Shaping a nanobody against a zebra mussel C-type lectin domain

The starting design is a 116-residue nanobody modelled with all three complementarity-determining regions (CDRs) against its target, a C-type lectin domain-containing protein from Dreissena polymorpha.

Target sequence: MRLIIVLSFVVSQCIVSYQQSMTRCPDGWVYFRQSCYQFADEMKFSLTEATHHCSSRHAHLAKVESKAEDLFLQDFAGRLYKHVPDHTFANSFWLGGTDSNIEGIWTWYSDDSDLIYTSWPQGHPGPTGDHQDCLILFAPNNYQWYDFECEILAHPLCEIELNVEAAAVVIG

Starting nanobody: QVQLVESGGGLVQPRGSLRLSCAASGFISSFIYVSWYRQAPGKEREMVSTIYPKVGYTNYSDSVKGRFTISRDNAKNTVYLHMNSLKPEDTAVYYCNAESLYENPWGQGTQVTVSS

The two are predicted to dock like this:
């Protein structure tokens, strides 16, 4: 009984961990630090259409909260197009950042939280009142952050957090 | 609705220079980008250079980097391609292309011929 219970518990823990690792991300999604990402590079959408695409897959447009996450997204996006000699705007991806609610105040569309981590190049985001209210990973300049009108067409970048978000919220 | 008109092509000797113009019927500052493409006989159209007016960024294909310069004049609604150190391999029809929120127009093209 005691040995069977201990062995069963250990096997159960291994199976759960193994299944979580093997089924953690949907097919074609990329795992990084407790999140799954979809670089939906077969589609071009406005910000609104990209949001609906991610929602239909139980995801949201990517929310970049750390330098490690930012560098991962930049590196992976660049490697998707490593065989293309010139990365054009057509290779750019939507992130979930916006200042549409209050001009100059950037928030994540999925939860209205403020952008704490930012990665804007010098001179960006642009001047207030230019109607460039949406955040793009801009392919022509190494997938750095740029602000553009929300109506332009770009690839969705979707994210699913794997249960780490709930644990962090409970502690804080 | 937005029209692009290229000009400035012609015959030039190797190591010579040309300036191509892409005149727009709309405001250059409202475009996401303006690009120069070229197509040589029997080859696919390829990107040469692009300017992104809204973000102040320019780039170039490896084949022209250091020889060609893209620029704009907002008052004239014109994008320029300054071509220096021209080679016979630069012989092509050069097209300008732009994207705005509603349109992705192309010009009719201008022939550049670099004599061998």
């Amino acid at each position: 009984m005691r040995l069977i219970i201990v062995l069963s518990f250990v096997v159960s823990q291994c199976i759960v961990s193994y299944q979580q690792s093997m089924t953690r991300c949907p097919d074609g999604w990329v795992y990084f630090r407790q999140s799954c990402y979809q670089f939906a590079d077969e589609m071009k959408f406005s910000l609104t259409e990209a949001t609906h695409h991610c929602s239909s897959r139980h995801a949201h447009l990517a929310k970049v909260e750390s330098k490690a996450e930012d560098l991962f997204l930049q590196d992976f996006a660049g490697r998707l197009y490593k065989h293309v000699p010139d990365h054009t705007f057509a290779n750019s991806f939507w992130l979930g950042g916006t200042d549409s609610n209050i001009e100059g105040i950037w928030t994540w569309y999925s939860d209205d939280s403020d952008l704490i981590y930012t990665s804007w190049p010098q001179g960006h985001p642009g001047p207030t009142g230019d109607h460039q209210d949406c955040l793009i990973l801009f392919a022509p300049n190494n997938y750095q952050w740029y602000d553009f009108e929300c109506e332009i067409l770009a690839h969705p970048l979707c994210e699913i957090e794997l249960n780490v978000e709930a644990a962090a919220v409970v502690i804080g | 609705q937005v029209q692009l008109v290229e000009s400035g092509g012609g015959l030039v000797q190797p190591r010579g220079s040309l300036r191509l113009s892409c005149a727009a019927s709309g405001f250059i500052s409202s475009f996401i980008y303006v690009s120069w493409y070229r197509q040589a006989p029997g080859k696919e159209r390829e990107m040469v250079s692009t300017i992104y007016p809204k973000v102040g960024y320019t780039n170039y294909s490896d084949s022209v980097k250091g020889r060609f310069t893209i620029s704009r004049d907002n008052a004239k609604n014109t994008v320029y391609l300054h071509m220096n150190s021209l080679k016979p391999e630069d012989t092509a029809v050069y097209y300008c292309n732009a994207e705005s929120l509603y349109e992705n127009p192309w010009g009719q093209g201008t022939q550049v011929t670099v004599s061998s």

All structures and binding outcomes here are predicted, not measured. Numbering runs sequentially along each chain rather than by an antibody scheme.

From CDR2, Tyr52, Val55 and Tyr57 cover a largely aromatic target patch around Phe138, Pro140, Tyr146 and Phe148, while Lys54 forms a salt bridge with target Glu149. Ile32 in CDR1 rests against target Phe89 and Ile152, Leu101 in CDR3 against target Glu151 and Ile152, and framework Met47 against target Asp86. Each new design is built on the best so far, called the working design.

In terms of predicted binding, S30R in CDR1 is an improvement over the starting design. Neither serine nor arginine holds a steady target contact here, so the gain has no direct explanation. Elsewhere, binder Lys54 switches its salt bridge from target Glu149 to Asp133. S30R is carried forward.

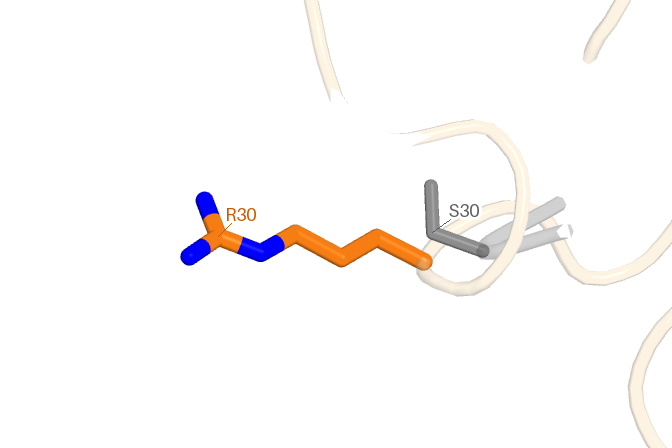
S30R, with the old side chain gray and the new one orange; target residues, blue in close-ups, are too distant to appear here. Throughout, dashed lines are the polar contacts of just the one model drawn; the text goes by what most predictions agree on, which may be fewer bonds.

With L101S in CDR3, the binder is predicted to underperform the working design. Serine gains a hydrogen bond to target Glu149 but gives up leucine's packing against Glu151 and Ile152, and binder Lys54 loses target Asp133 and Phe148. In this setting the new bond apparently does not repay those losses, and leucine stays.

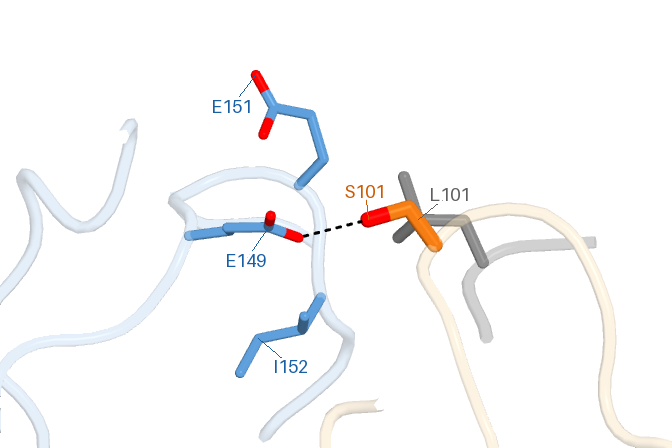
L101S beside target Glu149, Glu151 and Ile152.

The L101K substitution reduces predicted affinity for the target. Lysine might seem suited to this acidic neighborhood, yet it only grazes target Glu151 and loses Ile152. Opposite charges nearby do not guarantee a salt bridge, and the lost packing probably contributes to the decline.

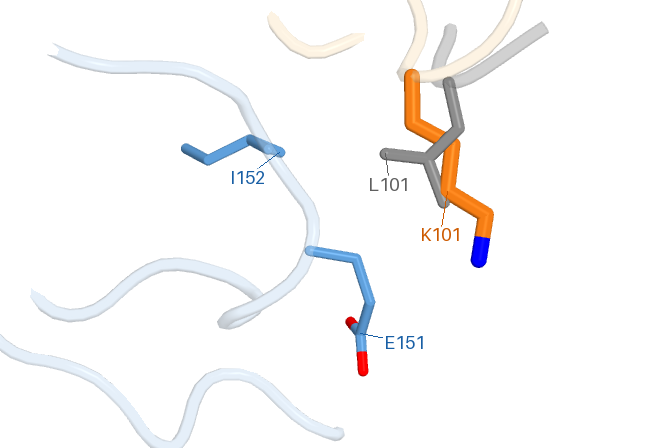
L101K beside target Glu151 and Ile152.

For modelled binding, K54L in CDR2 is a large step backward. Lysine pairs with target Asp133 and lies against Phe148 and Glu149, whereas the leucine variant cannot be placed reliably on the target. Leucine offers hydrocarbon surface without the positive tip, which suggests that charge matters here.

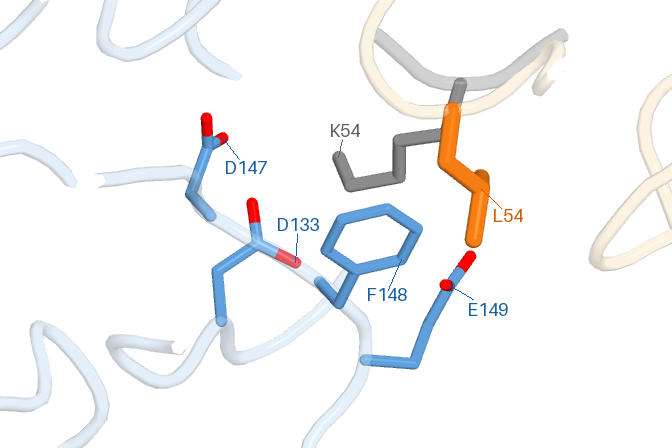
K54L overlaid on the earlier pose, with target Asp133, Asp147, Phe148 and Glu149.

With Y52T in CDR2, the binder is expected to fall far short of the working design. The tyrosine ring meets target Phe89, Phe138 and Pro140, and without it no dependable binding arrangement emerges. Threonine is probably too small to span these nonpolar rings.

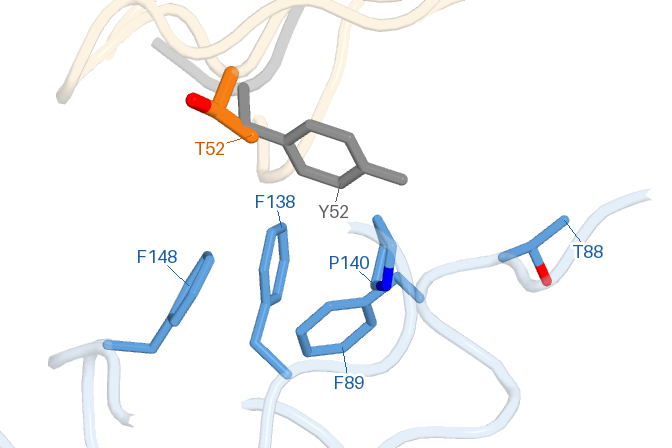
Y52T overlaid on the earlier pose, with target Thr88, Phe89, Phe138, Pro140 and Phe148.

Together, I32S in CDR1 and V55N and Y57H in CDR2 sharply reduce predicted affinity. In the working design, Ile32 touches target Phe89 and Ile152, Val55 touches target Tyr146 and Phe148, and Tyr57 covers target Phe138, Pro140 and Asn141. The variant has no convincing placement. More polar side chains plausibly suit these surfaces poorly, but no single substitution can be blamed.

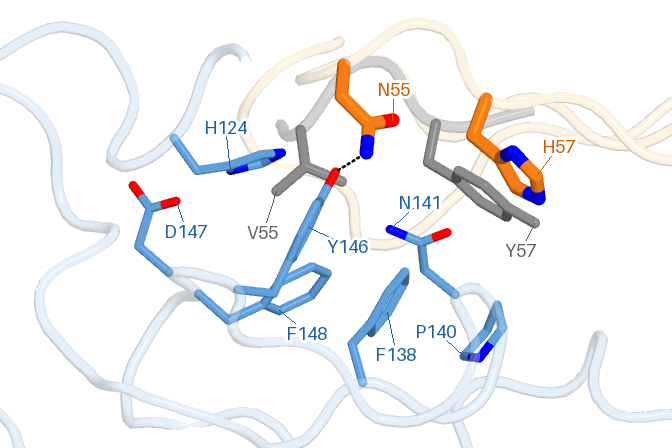
Y57H and V55N among target residues including Phe138, Pro140, Tyr146 and Phe148.

In terms of computed binding, Y57L is a step backward from the working design. Leucine still reaches target Phe138, Pro140 and Asn141, but the hydrogen bond to the Pro140 backbone disappears. Nonpolar bulk thus seems to do only part of the job of tyrosine, which supplies both a flat ring and a hydroxyl.

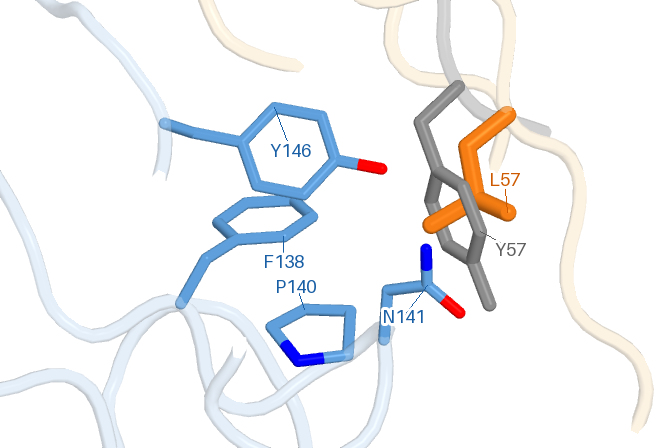
Y57L beside target Phe138, Pro140, Asn141 and Tyr146.

With V55T in place, the binder underperforms the working design in prediction. Threonine has nearly valine's shape, keeps the contacts with target Tyr146 and Phe148, and adds Phe138. The likely cost is chemical: a hydroxyl replaces a methyl among aromatic rings and gains no hydrogen bond to the target in return for shedding water.

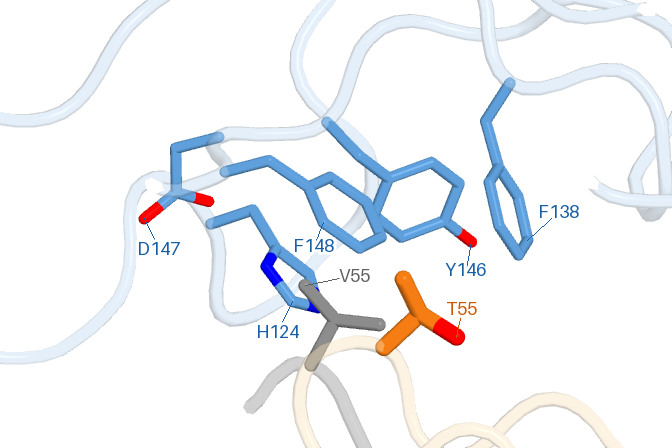
V55T beside target His124, Phe138, Tyr146, Asp147 and Phe148.

The K54W substitution greatly reduces expected affinity, and the position of the nanobody becomes uncertain. Tryptophan could in principle lie against target Phe148, but it is bulky and cannot replace the salt bridge to Asp133. Like leucine, it points to a need for a flexible, positively charged side chain.

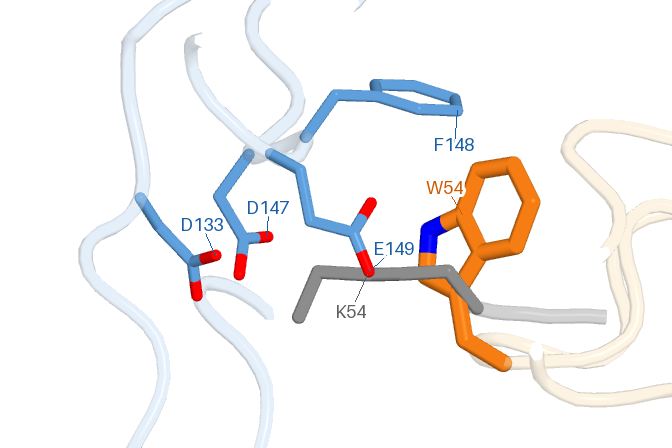
K54W overlaid on the earlier pose, with target Asp133, Asp147, Phe148 and Glu149.

For predicted binding, I32F is a large setback. Isoleucine fits against target Phe89 and Ile152, while phenylalanine yields no trustworthy complex. Both are hydrophobic, so the size or rigidity of the ring is the likelier problem. The working design still carries only S30R.

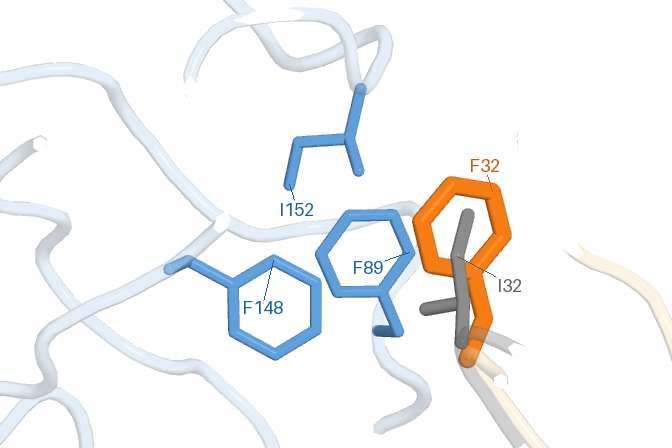
I32F beside target Phe89, Phe148 and Ile152.

With I28T in CDR1, the binder is predicted to outperform the working design. Neither residue touches the target consistently, although a backbone hydrogen bond appears between binder Val55 and target His124. The effect may be indirect, through the way the loops settle. I28T is retained.

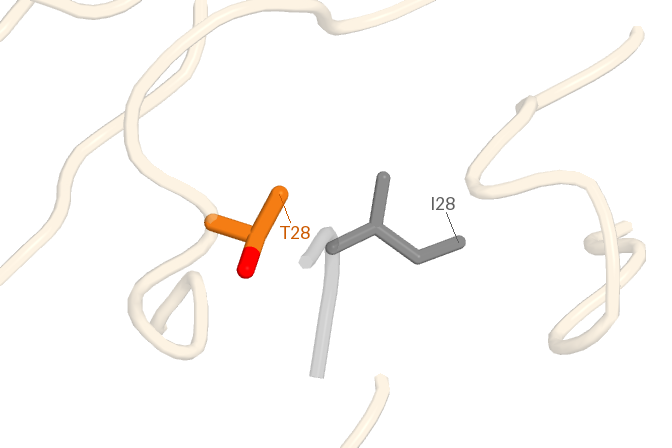
I28T, with the old binder overlaid on the new pose and no target residue near enough to draw.

In terms of modelled binding, Y33S and V34M in CDR1, combined with L101S, are an improvement over the working design. Binder positions 33 and 34 make no lasting target contact before or after. Ser101 leaves leucine's site on target Glu151 and Ile152 to touch Leu153 and hydrogen bond to its backbone, and binder Tyr102 also settles against that leucine. Since L101S alone was unfavorable earlier, its value seems to depend on context. The CDR1 changes, possibly including I28T, may let CDR3 sit differently, but their shares cannot be separated. All three substitutions join the working design.

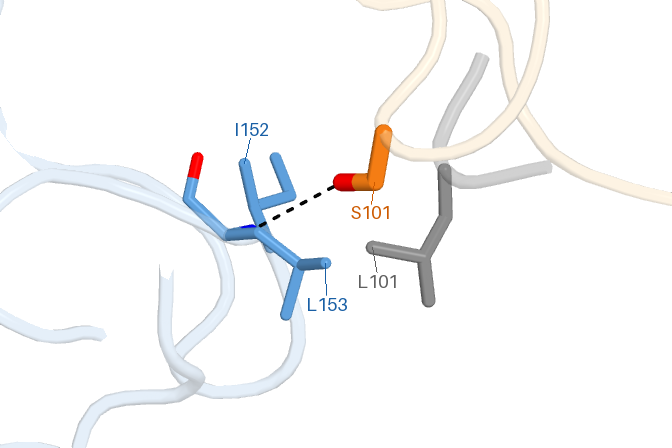
L101S beside target Ile152 and Leu153, with the old binder overlaid on the new pose.

With Y57G in CDR2 and E99R and S101E in CDR3, predicted binding falls far below that of the working design, and no reliable complex results. Glycine removes the ring covering target Phe138 and Pro140, arginine replaces a glutamate that only brushes target Phe89 and Ala90, and the new glutamate replaces the serine bonded to target Leu153. Any of these could contribute.

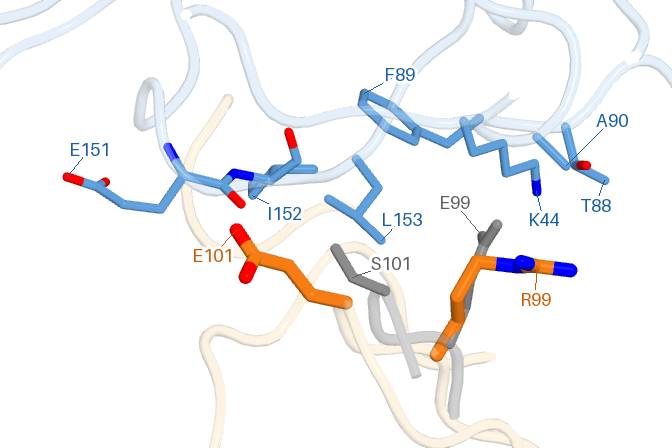
E99R and S101E overlaid on the earlier pose, with target residues including Phe89, Ala90, Glu151 and Leu153.

The Y57G substitution alone greatly reduces predicted affinity, again leaving the placement unresolved. Glycine has no side chain to cover target Phe138, Pro140 and Asn141, and it may also loosen the loop. This change could account for the preceding result, though it does not show that E99R and S101E are harmless.

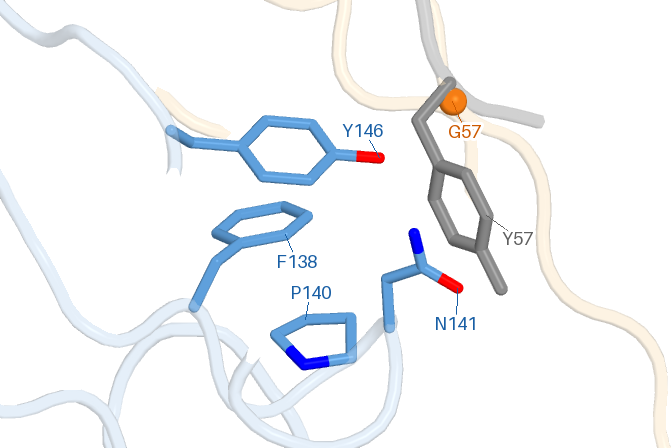
Y57G beside target Phe138, Pro140, Asn141 and Tyr146.

In terms of computed binding, I32L is neither a clear gain nor a clear loss. Leucine keeps target Phe89 and Ile152 and adds Phe148, and binder Glu99 gains a hydrogen bond to the target's Phe89 backbone. However, the salt bridges from binder Arg30 to target Glu149 and from binder Lys54 to target Asp147, both present in the working design, are lost. These changes may roughly cancel, and isoleucine stays.

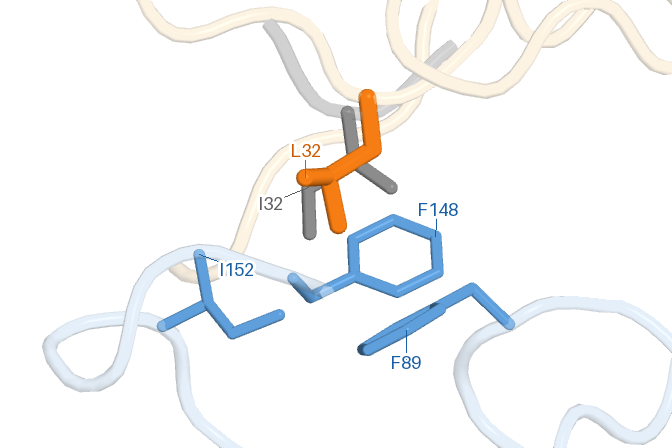
I32L beside target Phe89, Phe148 and Ile152.

With I32S, Y57F and S101P in place, the binder is predicted to underperform the working design by a wide margin. Ser32 loses target Phe89 and only skims Phe148 and Ile152. Phe57 keeps tyrosine's packing but not its hydrogen bond to target Pro140, and Pro101 trades the bond to target Leu153 for contact with Glu151. Binder Lys54 also exchanges its salt bridges to target Asp133 and Asp147 for one to Glu149. With all three loops altered, the loss cannot be assigned to one substitution.

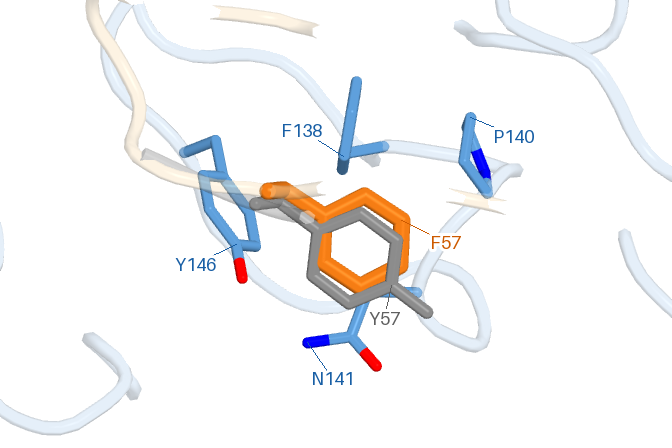
Y57F beside target Phe138, Pro140, Asn141 and Tyr146.

The best design overall carries I28T, S30R, Y33S, V34M and L101S, and is predicted to bind far better than the start, with a confidently modelled interface.

Final nanobody: QVQLVESGGGLVQPRGSLRLSCAASGFTSRFISMSWYRQAPGKEREMVSTIYPKVGYTNYSDSVKGRFTISRDNAKNTVYLHMNSLKPEDTAVYYCNAESSYENPWGQGTQVTVSS

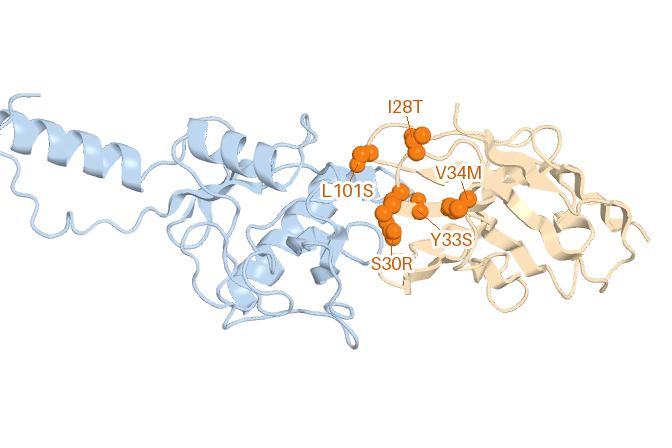
The final complex, with the target pale blue, the binder pale orange and side chains that differ from the start as orange spheres.

The predictions favor a binder anchored by CDR2. Tyr52 and Tyr57 lay their rings on target Phe138 and Pro140, with Tyr57 also bonding to the backbone, and a small nonpolar Val55 meets target Tyr146 and Phe148. Positive side chains answer the neighboring acidic patch, Lys54 pairing with target Asp133 and Asp147, and Arg30 with target Glu149.

Around this core, the models prefer isoleucine or leucine at binder position 32, against target Phe89 and Ile152. Binder Ser101 and Tyr102 engage target Leu153, although serine is favored only alongside the remodelled CDR1. The changes to avoid in the binder are removing the charge at 54, shrinking either CDR2 tyrosine, making 55 polar, placing an aromatic ring or probably a small polar residue at 32, and putting lysine at 101.